# Designing a minibinder against an acyl-CoA thioesterase

The target is an acyl-CoA thioesterase from Xanthobacter tagetidis.

Target sequence: MERAQDSAGAPEPGAPVSLDIKVRFSDLDASGHLNNANIVKYIEEARILYYKTVTGMAIPRDLDHWVLAEILVSYRAVGRFDDDIRITIKVPWIKRSSAGWAFTLTRLADGALIAEGSGVHVHVDQATGRGSAIPDRWRQAILDHEGIATGAPAG

Starting binder sequence: SDDADLTADVEPDRISLEFRLRRRLAGVESPNLTVTIEYNPKTGEVTVRVRPKFFARMSVSMEYDPAEGVVRVDASLSPIAN

Predicted complex (target, then binder):
């Protein structure tokens, strides 16, 4: 017997962008655990993936418009050699020239939260070094993916 | 040269250290770099926040070694290129 159930198939705002990374031997510190310096690198890779897949930014050229304004990382648990780590990243808010990022790093084998946090990047005019408006096509792509500002016009 | 201010806040479930670094670079008061390290004894978690005041290209590397109890933050700054 088949149960008819309303799937949560209402249009998703977009699944969070995820990147899976295997902890390599070269990622270890002297204690044999994942060197926490690599956590920021993993987050950066996930952010670049977000830009490529959600907004279609030309990498690396369009990255020059973005500067880091804040990063916060909470270290929860230790990664280990050969762990598979999923980095999940999303944009919970976006303003005229800045966007906020949220991220988590989880070990796939047991679901342990390795790290989590947030960041802020600002779109800048390279000629002046000042904040400048995020181009409408990137802004709208992020809004559509994240489901922010419901009723946004179609692209 | 450069100045650094340290403030500390200690609560039963939160220990917070804030470092404010100020330096004067070629016509720009930058970076006012704030690094906050927060420890929650209830959860054992460490949180590190890095926030420059003025926009520049900044690379950040953060390291927390729980075995040594050491937090390292490396930041490098360069001009926004035109």
């Amino acid at each position: 017997m088949e149960r008819a159930q309303d799937s949560a198939g209402a249009p998703e705002p977009g699944a969070p962008v995820s990147l899976d990374i295997k902890v390599r031997f070269s990622d270890l510190d002297a204690s044999g655990h994942l060197n926490n310096a690599n956590i920021v690198k993993y987050i950066e890779e996930a952010r670049i993936l977000y830009y490529k897949t959600v907004t279609g930014m030309a990498i690396p050229r369009d990255l020059d418009h973005w500067v880091l304004a804040e990063i916060l990382v909470s270290y929860r648990a230790v990664g280990r050699f050969d762990d598979d780590i999923r980095i999940t990243i999303k944009v919970p808010w976006i303003k005229r020239s800045s966007a906020g990022w949220a991220f988590t790093l989880t070990r796939l084998a047991d679901g342990a939260l390795i790290a989590e946090g947030s960041g802020v990047h600002v779109h800048v005019d390279q000629a002046t070094g000042r904040g400048s408006a995020i181009p409408d096509r990137w802004r709208q792509a992020i809004l559509d993916h994240e489901g922010i500002a419901t009723g946004a016009p179609a692209g | 040269s450069d100045d650094a201010d340290l403030t500390a806040d200690v609560e039963p479930d939160r220990i917070s250290l804030e470092f404010r670094l100020r330096r004067r670079l070629a016509g720009v008061e930058s970076p006012n770099l704030t690094v906050t390290i927060e420890y929650n004894p209830k959860t054992g978690e460490v949180t590190v926040r890095v926030r420059p005041k003025f926009f520049a290209r900044m690379s950040v590397s953060m390291e927390y070694d729980p075995a040594e109890g050491v937090v390292r933050v490396d930041a490098s700054l360069s001009p926004i290129a035109n």

All structures and changes in binding described here are computer predictions, not laboratory measurements.

## 1. R57Y

The first variant carries R57Y, in the binder's sixth strand, and predicted affinity falls sharply. R57 donates a hydrogen bond to the backbone of target D64, whereas the tyrosine variant has no reliable bound structure. A rigid ring probably cannot reach that backbone as the long, flexible arginine does. The starting design remains the current lead.

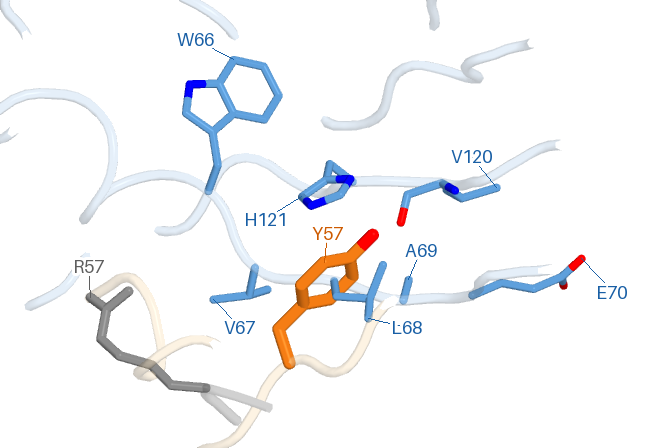
R57Y near target W66, V67 and L68, with the old side chain in gray, the new one in orange and target residues in blue. Each close-up shows one of several predicted models, with close polar atoms joined by dashes; a bond that most other predictions lack is treated as absent in the text.

## 2. N82V

With N82V, at the binder's C-terminus, the design scores far below the current lead. N82 has no consistent contact with the target, and with valine the model cannot place the binder with confidence. The contacts do not explain so large an effect.

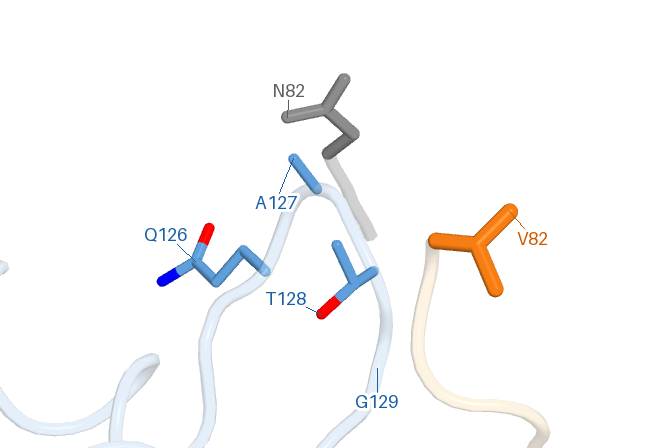
N82V beside target Q126, A127, T128 and G129.

## 3. F55I and M58I

This variant combines F55I, in a loop, with M58I, in the sixth strand, and it underperforms badly in silico. Binder F55 rests against target V122 and binder M58 against target L68, but the variant's binding mode is uncertain. Isoleucine keeps both positions hydrophobic, though its branch next to the backbone may fit poorly at one or both. Neither replacement can be blamed individually.

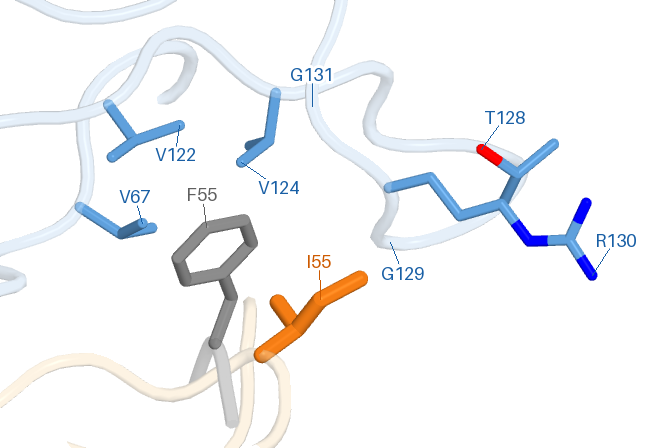
F55I near target V67, V122, V124 and R130.

## 4. V48I

Predicted affinity is much lower with V48I. Binder V48 lies in the fifth strand, which pairs with a target strand, and shares a backbone hydrogen bond with target V73. Isoleucine could in principle keep that bond, yet no convincing complex emerges. Its extra carbon may crowd the junction between the strands.

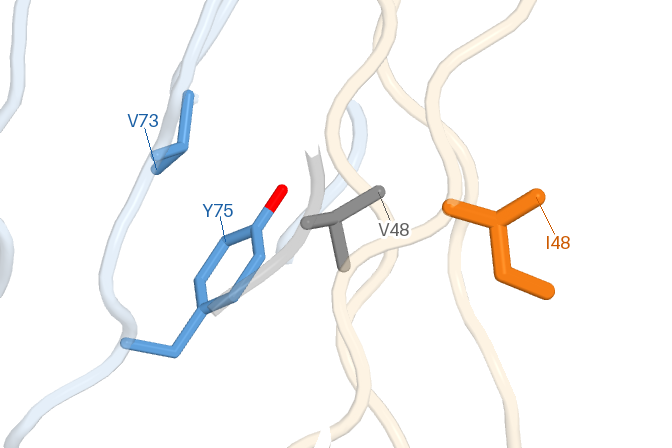
V48I beside target V73 and Y75.

## 5. V50I

V50I, two residues along the same strand, also lowers predicted affinity steeply. Binder V50 pairs with target I71 through the backbone, and the isoleucine variant cannot be placed reliably. Positions 48 and 50 point toward the same face of the sheet, so the two results suggest that this face has little spare room.

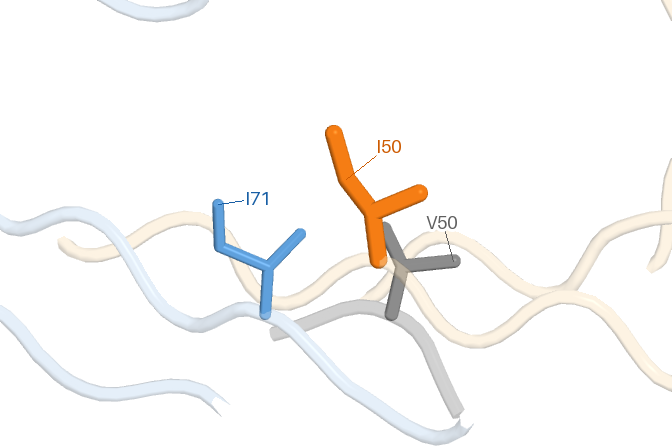
V50I beside target I71.

## 6. A81I

The A81I variant, altered in the C-terminal tail, scores below the current lead. Binder A81 only grazes target Q126, and with isoleucine the bound arrangement is in doubt. A larger side chain may be awkward beside this polar target loop, although such a light contact is weak evidence.

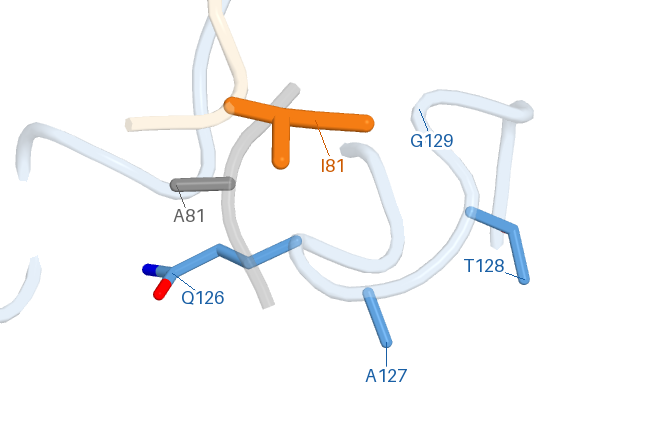
A81I near target Q126, A127, T128 and G129.

## 7. R49Y

R49Y, in the fifth strand, brings a large fall in predicted affinity. Binder R49 lies against target E70 and L72 and forms a salt bridge with E70, while the variant yields no dependable complex. Arginine suits this spot because its aliphatic stem can cover the leucine while its charged tip meets the glutamate. Tyrosine lacks that charge, a likely reason for the loss.

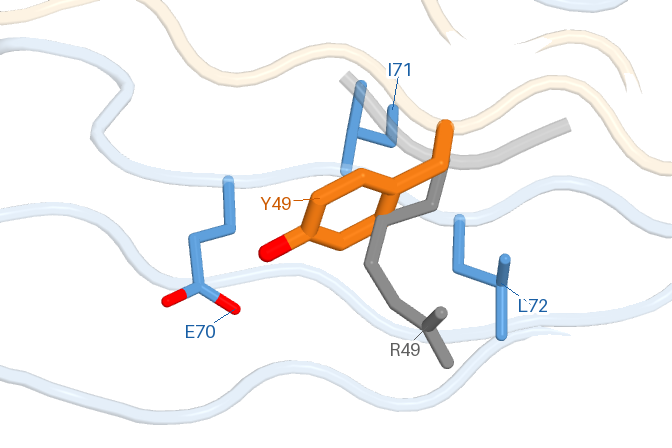
R49Y beside target E70, I71 and L72.

## 8. I80L

Predicted affinity falls with I80L, in the tail. Binder I80 nestles among target V67, V124, Q126 and G129, but the leucine variant does not settle into a clear position. The two side chains are isomers, so shape probably matters here: leucine branches one carbon farther from the backbone.

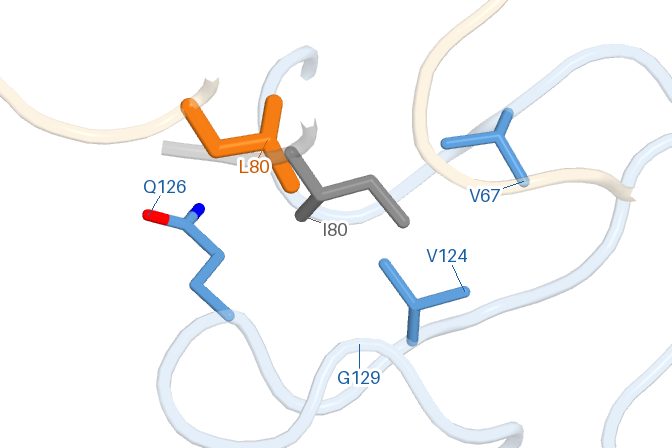
I80L among target V67, V124, Q126 and G129.

## 9. Y64S

Y64S, in the sixth strand, underperforms the current lead in silico. Binder Y64 packs against target Y75, and its backbone forms a hydrogen bond with target N36. With serine, the interface is no longer predicted with confidence. Serine can offer the same backbone bond, so the missing aromatic ring is the likelier cause.

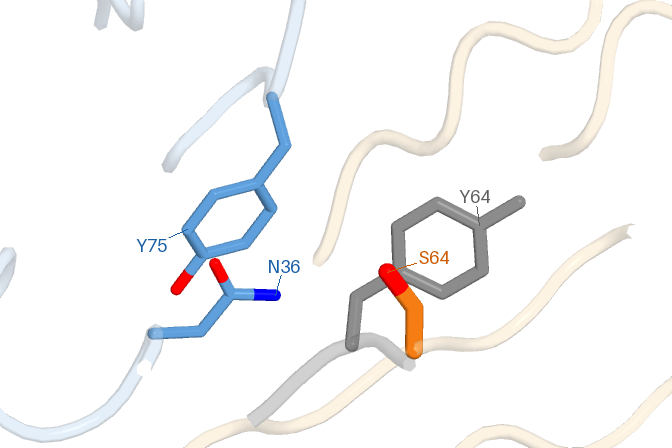
Y64S beside target N36 and Y75.

## 10. E63D

With E63D, also in the sixth strand, predicted affinity rises. Binder E63 only brushes target N35, N36, A37 and Y75, whereas D63 sits against target A37 and forms a hydrogen bond with its backbone. A37 lies at the start of a helix, where free backbone NH groups often welcome a carboxylate. The shorter aspartate seems to hold that group at a better distance. This variant becomes the current lead.

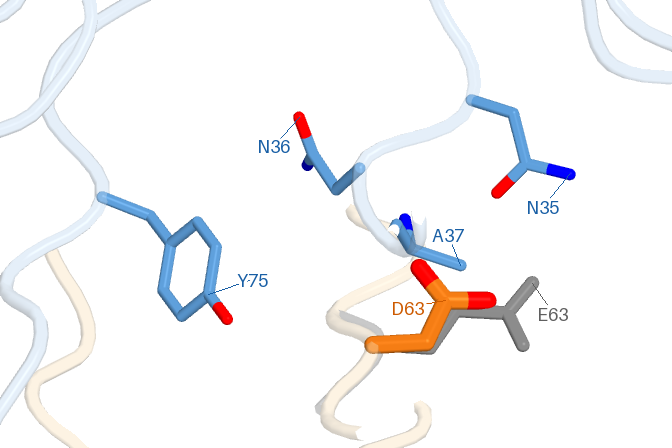
E63D near target N35, N36, A37 and Y75.

## 11. A81E

Adding A81E to the tail gives a variant that scores far below the current lead. Binder A81 lightly touches target Q126 through G129, but E81 makes no lasting contact. Packing also disappears between binder F55 and target R130, binder V60 and target L68, and binder I80 and target V124, suggesting a wider shift. Both a hydrophobic and a charged replacement have now fared worse, so alanine's small size may be what matters.

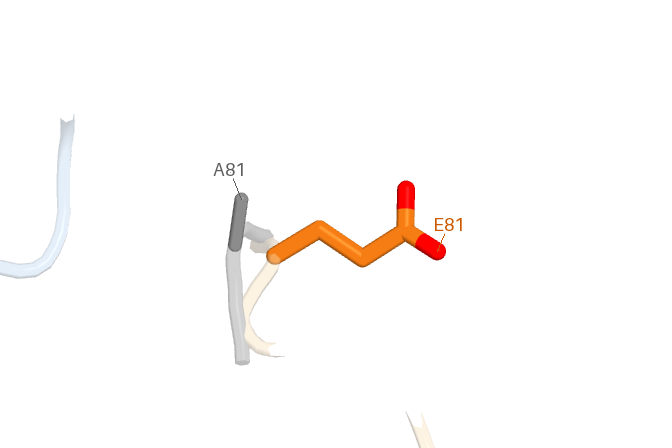
A81E, with no target residue close enough to be drawn.

## 12. F55L

The loop replacement F55L outperforms the current lead in silico. In that lead, binder F55 leans on target R130, while L55 packs against target V122 instead. The contact between binder V60 and target L68 is lost. Leucine may fit the hydrophobic surface at V122 better than a broad ring or the differently branched isoleucine, though isoleucine was only tried alongside M58I. F55L joins E63D in the current lead.

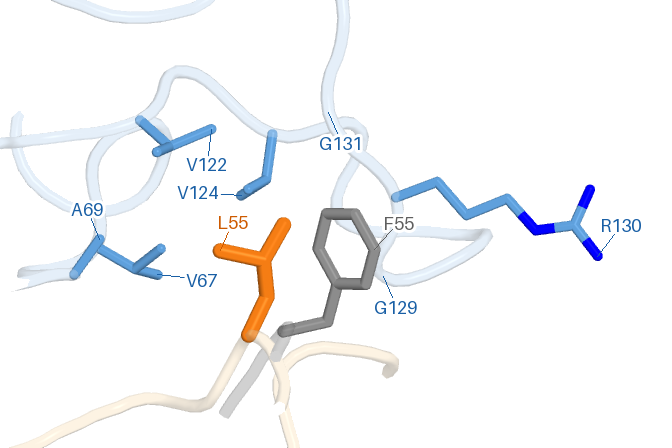
F55L near target V67, V122, V124 and R130.

## 13. T47R and I80V

When T47R in the fifth strand is paired with I80V in the tail, predicted affinity falls a long way. Binder T47 touches target L72 and S74 and forms a hydrogen bond with S74, while binder I80 contacts target V67, V124 and G129. The variant has no trustworthy bound structure. Arginine removes a short hydroxyl-bearing side chain and valine trims a hydrophobic one, but this variant alone cannot separate their effects.

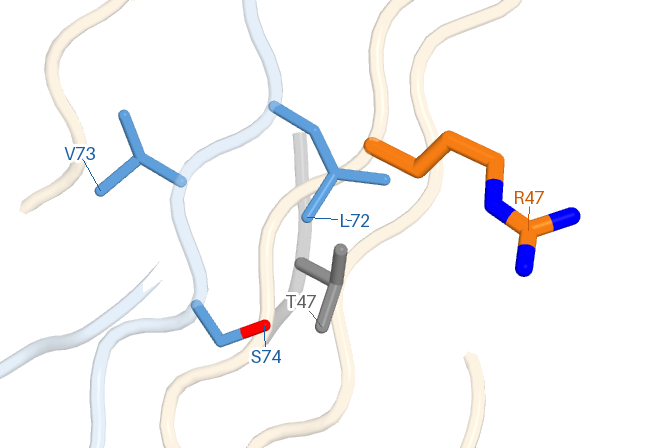
T47R beside target L72, V73 and S74.

## 14. I80V

I80V on its own leaves predicted affinity essentially unchanged. Binder V80 keeps target V124 and G129 but no longer reaches target V67. Elsewhere, binder V48 gains contact with target Y75, and binder L55 with target R130. Valine branches next to the backbone as isoleucine does, which may be why it is tolerated where leucine is not. The result points to T47R as the main problem in the previous variant. The current lead keeps I80.

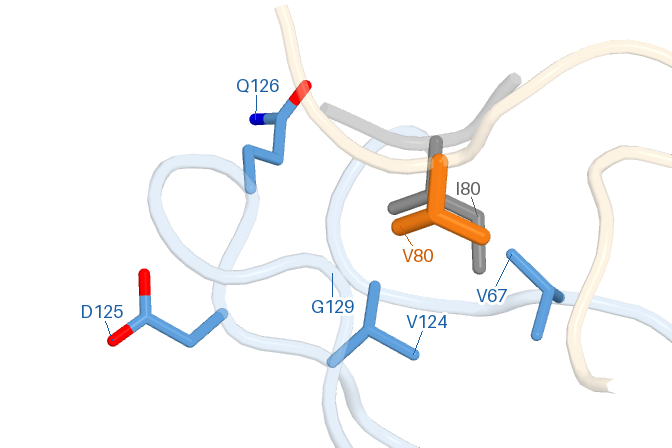
I80V near target V67, V124, Q126 and G129.

## 15. S16R, G27E and I80V

This variant combines S16R in the second strand, G27E in the third and I80V in the tail, and its predicted affinity is higher. Binder positions 16 and 27 have no consistent target contact before or after, and V80 touches target V67, V124 and G129 just as I80 does.

Binder E45 now packs against target S74 and forms a hydrogen bond with it, while coming close to the like charge of target E116. Binder T47 loses its packing with target S74, binder M62 its contact with target I71, and binder D63 its hydrogen bond to target A37.

These mixed changes do not explain the gain. Since I80V alone is neutral, one or both of the other replacements probably contribute, perhaps through the binder's own fold. All three are carried forward.

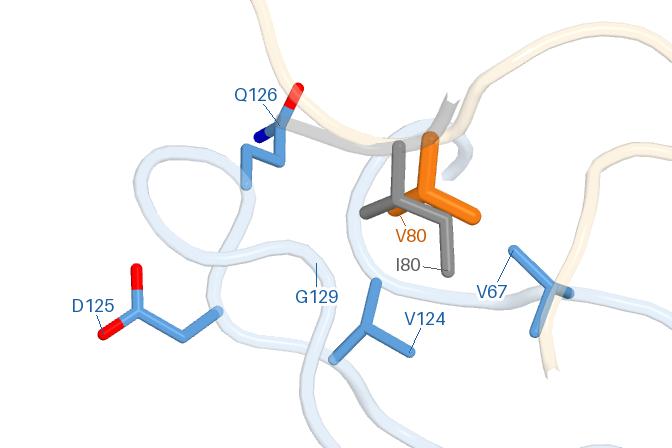
I80V near target V67, V124, Q126 and G129.

## 16. R22G and P52A

The variant with R22G, in a loop, and P52A, in the fifth strand, scores above the current lead. Binder position 22 has no regular target contact in either form. Binder P52 simply rests against target A69, whereas A52 forms a backbone hydrogen bond with it. Proline has no backbone NH, so alanine plausibly lets the strand pairing run farther, although the credit cannot be separated from R22G.

Binder M62 regains target I71 but loses a backbone bond to target A37, where binder D63 now packs and recovers its hydrogen bond. Binder E45 loses its salt bridge with target R76, and binder V50 its packing against target I71. Both replacements enter the current lead.

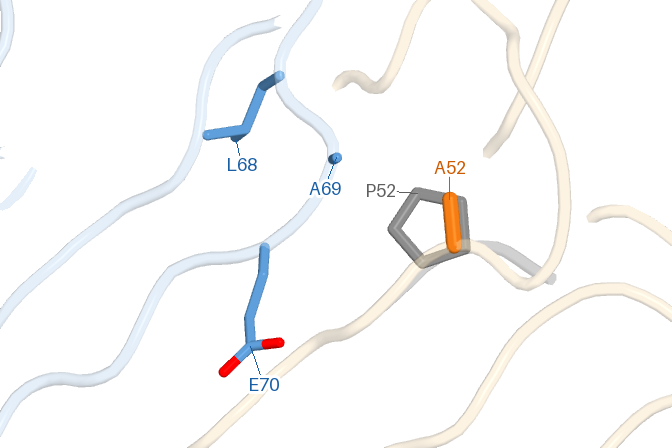
P52A beside target L68, A69 and E70.

## 17. A52F and Y64Q

With A52F in the fifth strand and Y64Q in the sixth, predicted affinity is far lower. Binder A52 pairs with target A69, and binder Y64 bonds to target N36 through its backbone while packing against target Y75. The variant cannot be positioned with confidence. Phenylalanine may be too bulky at 52, and glutamine, like serine earlier, removes the ring at 64. Either or both could be responsible, and neither is kept.

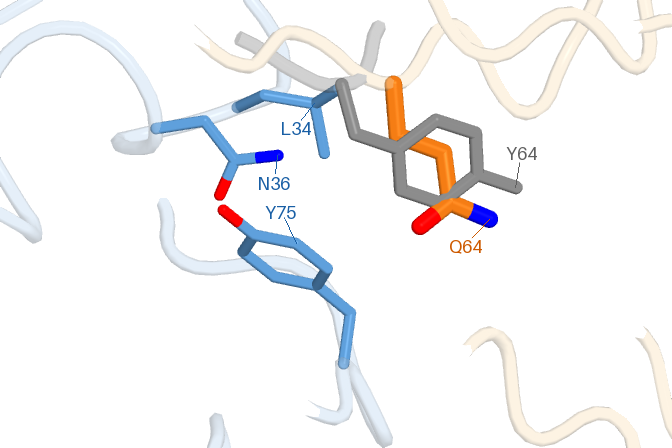
Y64Q near target L34, N36 and Y75.

## The final design

The best design is variant 16, which carries S16R, R22G, G27E, P52A, F55L, E63D and I80V. It scores far above the starting binder, and its interface is predicted with confidence.

Final binder sequence: SDDADLTADVEPDRIRLEFRLGRRLAEVESPNLTVTIEYNPKTGEVTVRVRAKFLARMSVSMDYDPAEGVVRVDASLSPVAN

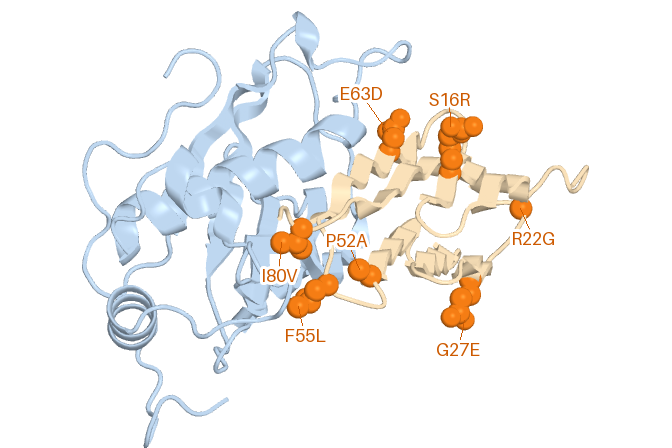
The final complex, with the target in pale blue, the binder in pale orange and the side chains that differ from the start as orange spheres.

## What this target wants from a binder

The predictions favor a binder that pairs a strand with the target's own. Binder V46, V48, V50 and A52 form backbone hydrogen bonds with target Y75, V73, I71 and A69, respectively. Valine is preferred to isoleucine at 48 and 50, and 52 appears to suit a small residue with a free NH. On the strand's other face, binder T47 offers a hydroxyl to target S74, and binder R49 a positive charge to target E70.

Around this strand, the favored side chains are hydrophobic and closely fitted: binder L55 against target V122, M58 against target L68, and M62 against target V40, I71 and V73. Binder position 80 accepts isoleucine or valine beside target V124, and 64 does best with its aromatic ring against target Y75. Binder R57 and the short, acidic D63 add hydrogen bonds to the target backbone at D64 and A37, respectively.

The predictions disfavor tyrosine in place of binder R49 or R57, serine at 64, leucine at 80, valine at 82, larger side chains at 81 and probably arginine at 47. Even a single added carbon along the paired strand can sharply lower predicted affinity.